Q: The target is a CENP-V/GFA domain-containing protein from Enterococcus.

Target sequence: MDVSGSCLCGKVTINLTGVAKEITVCHCSLCQKFHGGPMFALAPCAEDQIALQGAKWLRRYDSSEWAQRGFCSQCGSSLFFYLKEAHTYFFAAGLFGNLPEAVLTEEIYTKDQPHFYHFAEPTTRWQKLQNP

Starting antibody Fv: VH: QVQLVQSGAEVKKPGSSVKVSCKASGGSFDRSQISWVRQAPGQGLEYLGYIFVFWQFPRYNQKFKGRVTITADKSTSTAYMELSSLRSEDTAVYYCARGFFDEHSSGYMAYWGQGTMVTVSS VL: DVVMTQSPLSLPVTLGQPASISCRSSQSLLTDDGDTFLYWFQQRPGQSPRRLIYKVSNLDSGVPDRFSGSGSGTDFTLKISRVEAEDVGVYYCMQSYTGQPTFGQGTKLEIK

Predicted structure:
């Protein structure tokens, strides 16, 4: 997919090329806090797939030694989860509006999923991604 | 225990392809970042690329101009590296190396396979 | 590409004495967040590489505490406080700052 999107206020705009159509939902407690719900993540993007404008409005929070979460400093929109070492981004799907080719296929960290919601879509469900 | 076991040595002719396998055991294969590194005889280490197994998301060193293909088969816990259009300078030991890719990640190349010698000669 | 330059390339050391290996990058590896993704690997004769140190100074599990890493920006050092016979091999630094890992050329440590 080639897709275009923005934060709520429009100051950060993002164009992605060659993104896979499969959406993963992460239910982990960190995603719940950062996004106000589970994260609907686009497939991973490398830096060469990303064109971002409005970088002066982009802020990054070091959520761990290995990862950051990006957001708009003007409006607070949650933008992405970033793996620092691999230079790999997972953008929030809601930034891109209608994604007619996108399909919800996987849910991860279902052990942290609040009991008050579940999806009707048929997905592969994973309790977590285990550390070694 | 985390182990990576690679396929055996290969002798290839110039212009052909080679596919090296890397079978992982221990830990969750789905969460693996599998990297490939080679070492020509008497030389240092050279990065080829990696795959995030969970997303089936490969990335490559651009130096190889699309000659490298990295894949993973979740059902057999096996990663593959295929190098096409082989040349004599591709003669090397090819290693796979396993890392992990979440907020608790150990970073690149924490565990290494035994290596696979690939010899390219006419 | 980020070029990693090691010195010395050959390091003869007397058993029980300290050893020091330098690694210099062609550009700063310091991120805006203060992280530095620099690694050290050991390759004993006839063996696969082994990771010793990640993120400049963090020892991997099972690595003897006689190994230490330090440095910042462009200049990094691996130290062995007392060289033992099992330390013979080639040592590599590696950066992953750019998402395209590059290795130093290696330093061969040997007992004289």
């Amino acid at each position: 997919m080639d897709v275009s999107g923005s934060c709520l206020c429009g100051k950060v705009t993002i164009n992605l090329t060659g993104v896979a159509k499969e959406i993963t939902v992460c239910h982990c407690s960190l995603c719940q806090k950062f996004h106000g719900g589970p994260m609907f993540a686009l497939a991973p993007c490398a830096e060469d797939q990303i064109a971002l404008q409005g970088a002066k409005w982009l802020r990054r929070y070091d959520s761990s030694e290995w990862a950051q979460r990006g957001f708009c400093s003007q409006c607070g929109s949650s933008l992405f989860f970033y793996l620092k070492e691999a230079h790999t981004y997972f953008f929030a799907a809601g930034l891109f509006g209608n994604l007619p080719e996108a399909v919800l296929t996987e849910e991860i960290y279902t052990k942290d999923q609040p009991h008050f919601y579940h999806f009707a879509e048929p997905t592969t469900r994973w309790q977590k991604l285990q550390n070694p | 225990q985390v182990q990576l076991v690679q396929s055996g040595a290969e002798v290839k002719k110039p212009g052909s392809s080679v596919k090296v396998s890397c079978k992982a055991s221990g830990g969750s294969f789905d969460r693996s970042q599998i990297s490939w590194v080679r070492q020509a005889p008497g030389q240092g280490l050279e990065y080829l690329g990696y795959i995030f197994v969970f997303w089936q998301f490969p990335r490559y060193n651009q130096k190889f101009k699309g000659r490298v293909t990295i894949t993973a088969d979740k059902s057999t816990s096996t990663a593959y590296m295929e190098l096409s259009s082989l040349r004599s300078e591709d003669t090397a030991v090819y290693y796979c190396a396993r890392g992990f890719f979440d907020e608790h990640s150990s970073g690149y190349m924490a565990y290494w396979g035994q290596g696979t010698m690939v010899t390219v000669s006419s | 590409d980020v070029v990693m330059t090691q010195s010395p390339l050959s390091l003869p050391v007397t058993l029980g004495q300290p050893a020091s290996i330098s690694c210099r990058s062609s550009q700063s590896l310091l991120t805006d967040d203060g992280d530095t993704f620099l690694y050290w690997f050991q390759q004993r004769p006839g063996q696969s590489p082994r990771r010793l140190i990640y993120k400049v100074s963090n020892l991997d599990s099972g690595v003897p505490d006689r190994f230490s890493g330090s440095g910042s920006g462009t200049d990094f050092t691996l130290k062995i406080s007392r060289v033992e016979a099992e330390d013979v091999g080639v040592y590599y630094c590696m950066q992953s700052y750019t998402g395209q890992p590059t290795f130093g050329q290696g330093t061969k440590l040997e007992i004289k």

A: All structures and changes in binding discussed here are predicted, not measured.

Q: With H: and L: marking the antibody's heavy and light chains, target residues unprefixed, and each chain numbered sequentially, what does H:F101V do?

A: It is predicted to impair binding, so the starting design remains the parent, the best design so far. In CDR-H3, H:F101 rests against the target's L83. Valine may be too short to reach that leucine, but the mutant cannot be placed reliably on the target, so its contacts are unknown.

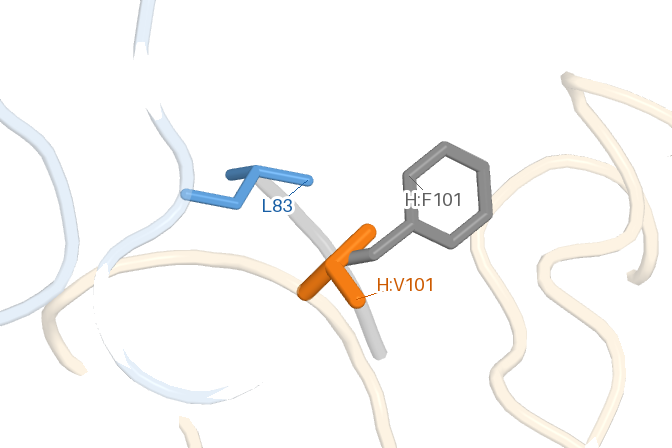
H:F101V laid onto the parent's pose near L83, with the old side chain gray, the new one orange and target residues blue. Each close-up shows one of several predicted models, with close polar atoms joined by dashes; some don't hold up in repeat predictions, and the text doesn't count them.

Q: What about H:F52G, in CDR-H2?

A: This mutant is predicted to bind worse and is set aside. The phenylalanine lies against L83 and A86. Glycine has no side chain to cover them and also loosens the backbone. Either could matter, though the modelled complex is too uncertain to tell.

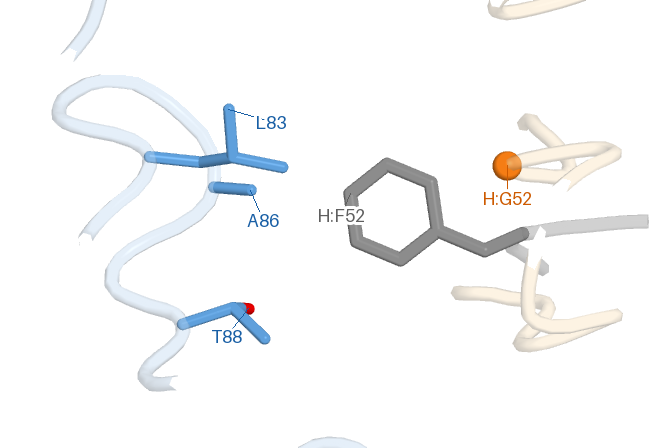
H:F52G with the target's L83, A86 and T88.

Q: How does H:H104P fare?

A: Predicted binding is much stronger, and this mutant becomes the parent. The CDR-H3 histidine only grazes W66, whereas proline sits against both E65 and W66. The antibody also shifts on the target: H:D102 meets W66, H:S28 hydrogen-bonds to the backbone of L129, and the backbone of L:S96 bonds to H87, while H:E103 loses its salt bridge with R69. Proline stiffens loops and stacks well on aromatic rings, which plausibly suits this tryptophan.

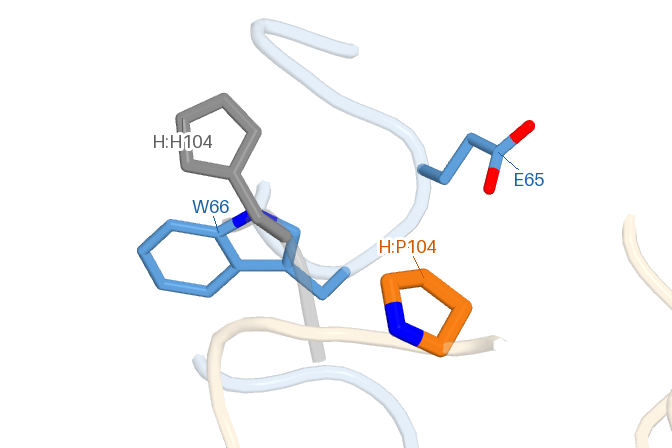
H:H104P beside E65 and W66, with the old antibody laid onto the new pose.

Q: And H:D30L, in CDR-H1?

A: It is predicted to be helpful and is carried forward. The aspartate touches N131 and hydrogen-bonds to its backbone. Leucine instead leans on W126, while H:S28 picks up a bond to the N131 backbone. The likely benefit is a hydrophobic contact with the tryptophan, with a neighbor taking over the polar role.

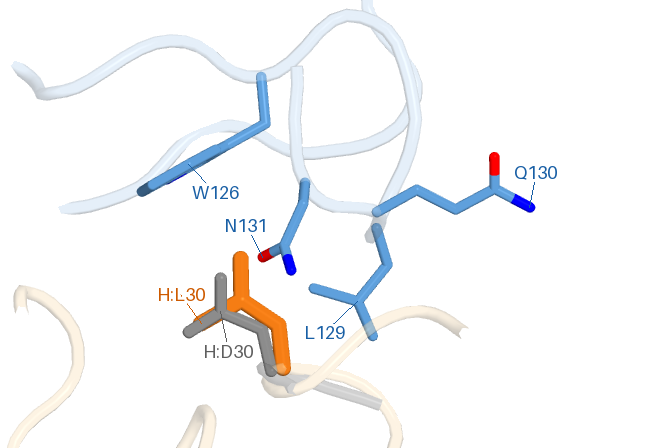
H:D30L among the target's W126, L129, Q130 and N131.

Q: What happens when H:F57I and L:S96Y come together?

A: The pair is predicted to bind far worse, and neither swap is kept. In CDR-H2, H:F57 spans P44, C45 and A46, but isoleucine reaches only P44. In CDR-L3, the tyrosine keeps serine's backbone bond to H87 and also presses against that residue, as L:F37 now does. Elsewhere, H:F52 leaves L83, and the hydrogen bonds from H:S28 to N131 and H:D102 to W66 disappear. Losing the broad ring of H:F57 is a plausible cause, but the two swaps cannot be separated.

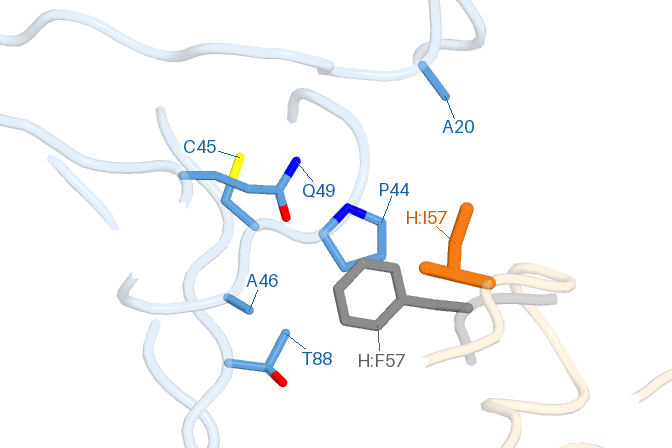
H:F57I with target residues including P44, C45, A46 and T88.

Q: What is the effect of H:F29Y?

A: It is predicted to be harmless, with no clear gain, so the parent stays. This CDR-H1 phenylalanine only brushes N131. The tyrosine hydrogen-bonds to N131, but through its backbone, so the added hydroxyl seems to contribute little.

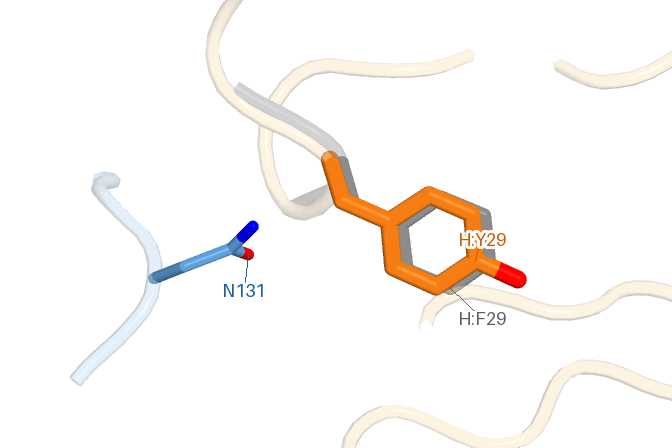
H:F29Y next to the target's N131.

Q: How about H:F52L with L:D33S?

A: Together they are predicted to improve binding, and both enter the parent. Leucine keeps the ring's contacts with A86 and T88 but gives up L83. H:Q33 now reaches A86, and H:S28 loses its bond to N131. In CDR-L1, L:D33 has a hydrogen bond to Q68 and a salt bridge with K84, yet sits against the negatively charged D62. Serine just skims D62 and Q68. Relief of that repulsion may outweigh the lost bonds, though this mutant alone cannot assign the credit.

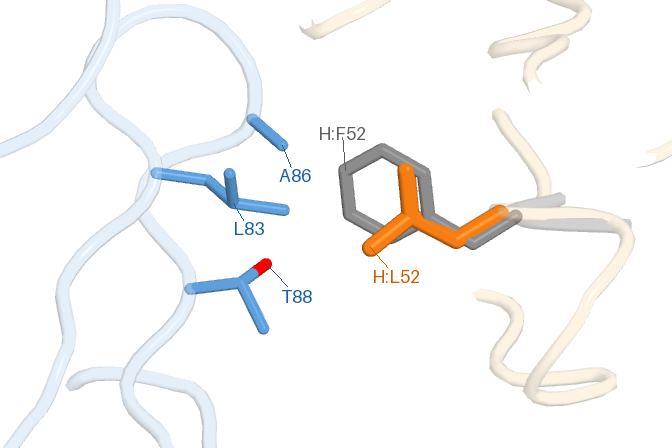
H:F52L alongside the target's L83, A86 and T88.

Q: What comes of combining H:F54V and L:G99Y?

A: Predicted binding is weaker, so the parent is unchanged. H:F54, in CDR-H2, covers E106, I108, W126 and L129, of which valine retains only L129. In CDR-L3, tyrosine settles against H87, which glycine hardly reaches. A salt bridge forms between H:K74 and E106, while one between H:R59 and D48 is lost. Uncovering the largely hydrophobic patch under H:F54 could explain the result, but neither swap is tested alone.

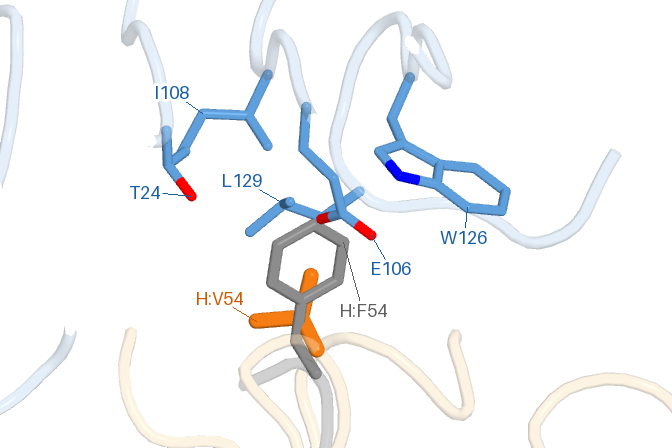
H:F54V with the target's T24, E106, I108, W126 and L129.

Q: And H:L52Y?

A: That swap is predicted to be harmful, and leucine stays. Tyrosine keeps A86 and T88 and regains L83, but H:Q33 loses its contact with A86. The larger side chain may crowd its neighbor, or its hydroxyl may be costly to bury. Touching more of the target need not mean a better fit.

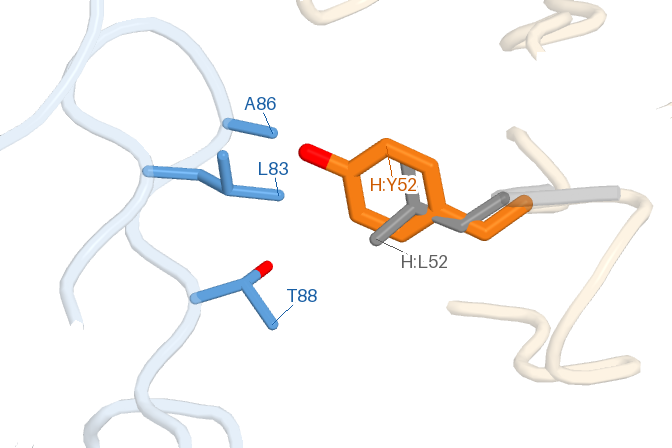
H:L52Y near the target's L83, A86 and T88.

Q: What does L:S96H do?

A: Predicted binding is about the same, so serine is retained. Histidine preserves the backbone bond to H87, lies against E85 and H87, and adds a hydrogen bond to the E85 backbone. The contacts do not explain why these additions bring no gain.

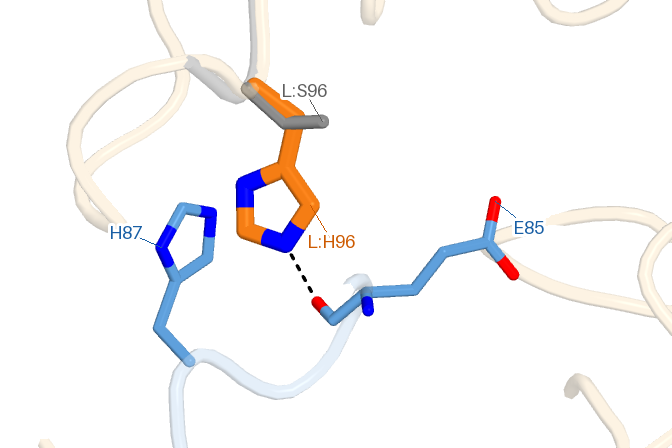
L:S96H beside the target's E85 and H87.

Q: How does the mutant with H:S28I and H:G107D compare?

A: It is predicted to bind worse and is dropped. In CDR-H1, isoleucine still touches Q130 but lacks serine's hydrogen bond to the L129 backbone. In CDR-H3, glycine scarcely meets E85, whereas aspartate puts a negative charge right against that glutamate. H:F54 also loses contact with E106. Both the missing bond and the repulsion could contribute, in unknown shares.

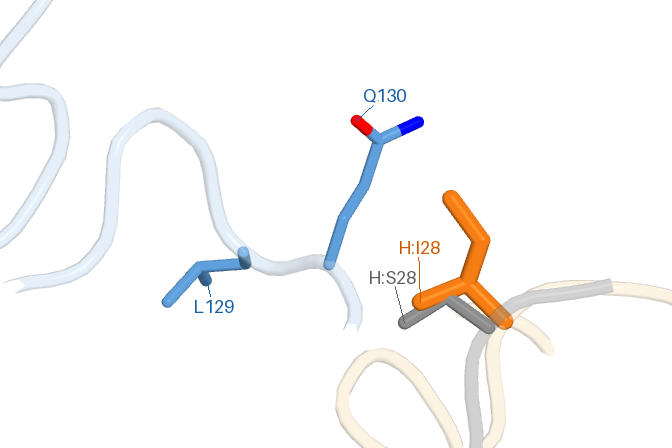
H:S28I with the target's L129 and Q130.

Q: What about L:F37M, in CDR-L1?

A: The swap is predicted to be harmless, though no real improvement, and is not adopted. Phenylalanine lies along K84 and E85, while methionine makes only glancing contact with E85. Nearby, L:D32 gains a salt bridge with R60 and a hydrogen bond to Q68, which may offset the loss.

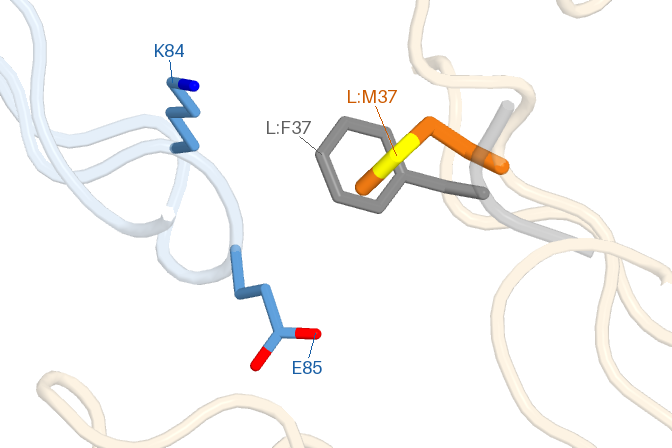
L:F37M near the target's K84 and E85.

Q: And L:F37Y at the same position?

A: Predicted binding is essentially unchanged, and phenylalanine stays. Both rings rest against K84 and E85, and the hydroxyl finds no evident partner on the target.

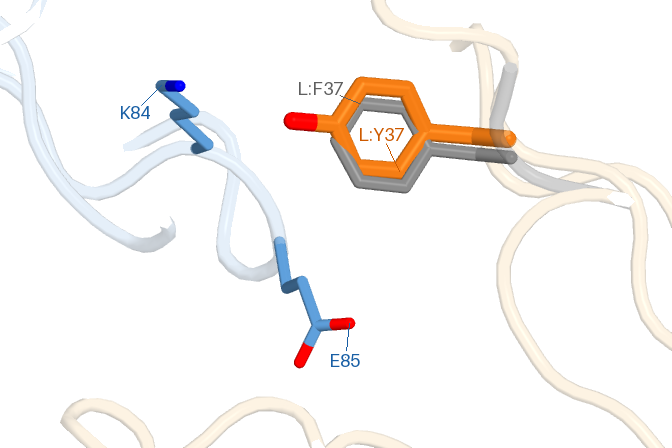
L:F37Y alongside the target's K84 and E85.

Q: What happens with L:S33D, which restores the aspartate?

A: It is predicted to impair binding, so serine is kept. In place of serine's faint contacts, aspartate recovers the hydrogen bond to Q68 and the salt bridge with K84, but again presses against D62. This isolates one half of the earlier pair: with H:L52 present, serine is favored, probably because the like charges cost more than the bonds return. Whether H:F52L helps by itself remains open.

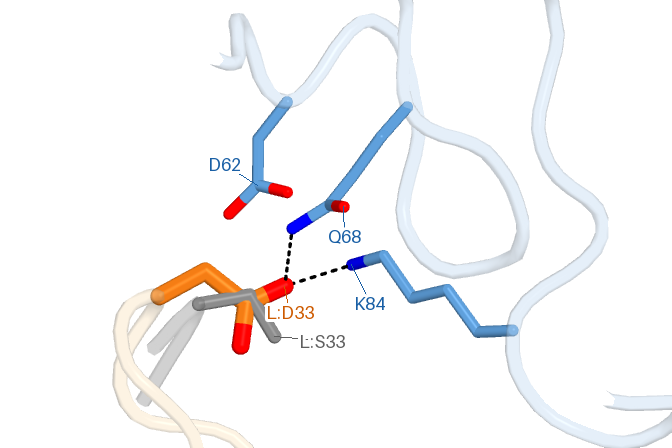
L:S33D among the target's D62, Q68 and K84.

Q: Which design ranks highest overall?

A: The one carrying H:D30L, H:F52L, H:H104P and L:D33S. It is predicted to bind far better than the start, and its interface is modelled with confidence.

Its sequence: VH: QVQLVQSGAEVKKPGSSVKVSCKASGGSFLRSQISWVRQAPGQGLEYLGYILVFWQFPRYNQKFKGRVTITADKSTSTAYMELSSLRSEDTAVYYCARGFFDEPSSGYMAYWGQGTMVTVSS VL: DVVMTQSPLSLPVTLGQPASISCRSSQSLLTDSGDTFLYWFQQRPGQSPRRLIYKVSNLDSGVPDRFSGSGSGTDFTLKISRVEAEDVGVYYCMQSYTGQPTFGQGTKLEIK

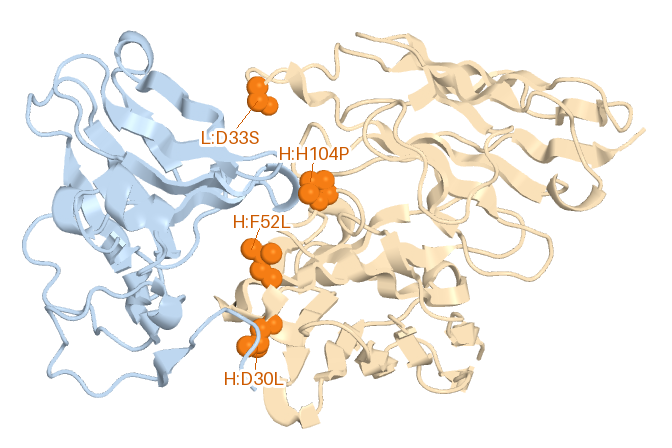
The whole final complex, with the target pale blue, the antibody pale orange and the side chains that differ from the start as orange spheres.

Q: So what does this target want from a binder?

A: The predictions favor a largely hydrophobic heavy-chain surface. The clearest preferences are for proline at H:104 against E65 and W66, leucine at H:30 against W126, and phenylalanine over valine at H:101, which ends up touching W66, L83 and L129. The rings of H:F54, over I108 and W126, and H:F57, along P44 to A46, look worth keeping, although that evidence comes from paired swaps. At H:52, leucine suits the surface at A86 and T88, while glycine and tyrosine are disfavored.

The light chain's modelled role is more polar: L:D35 pairs with K84, L:Y39 hydrogen-bonds to E85, and the CDR-L3 backbone bonds to H87. There is latitude for methionine or tyrosine at L:37 and for histidine at L:96.

The predictions favor a small, neutral side chain at L:33. They argue against an acid there beside D62, possibly also at H:107 beside E85, and against trading the broad rings at H:54, H:57 and H:101 for smaller branched side chains.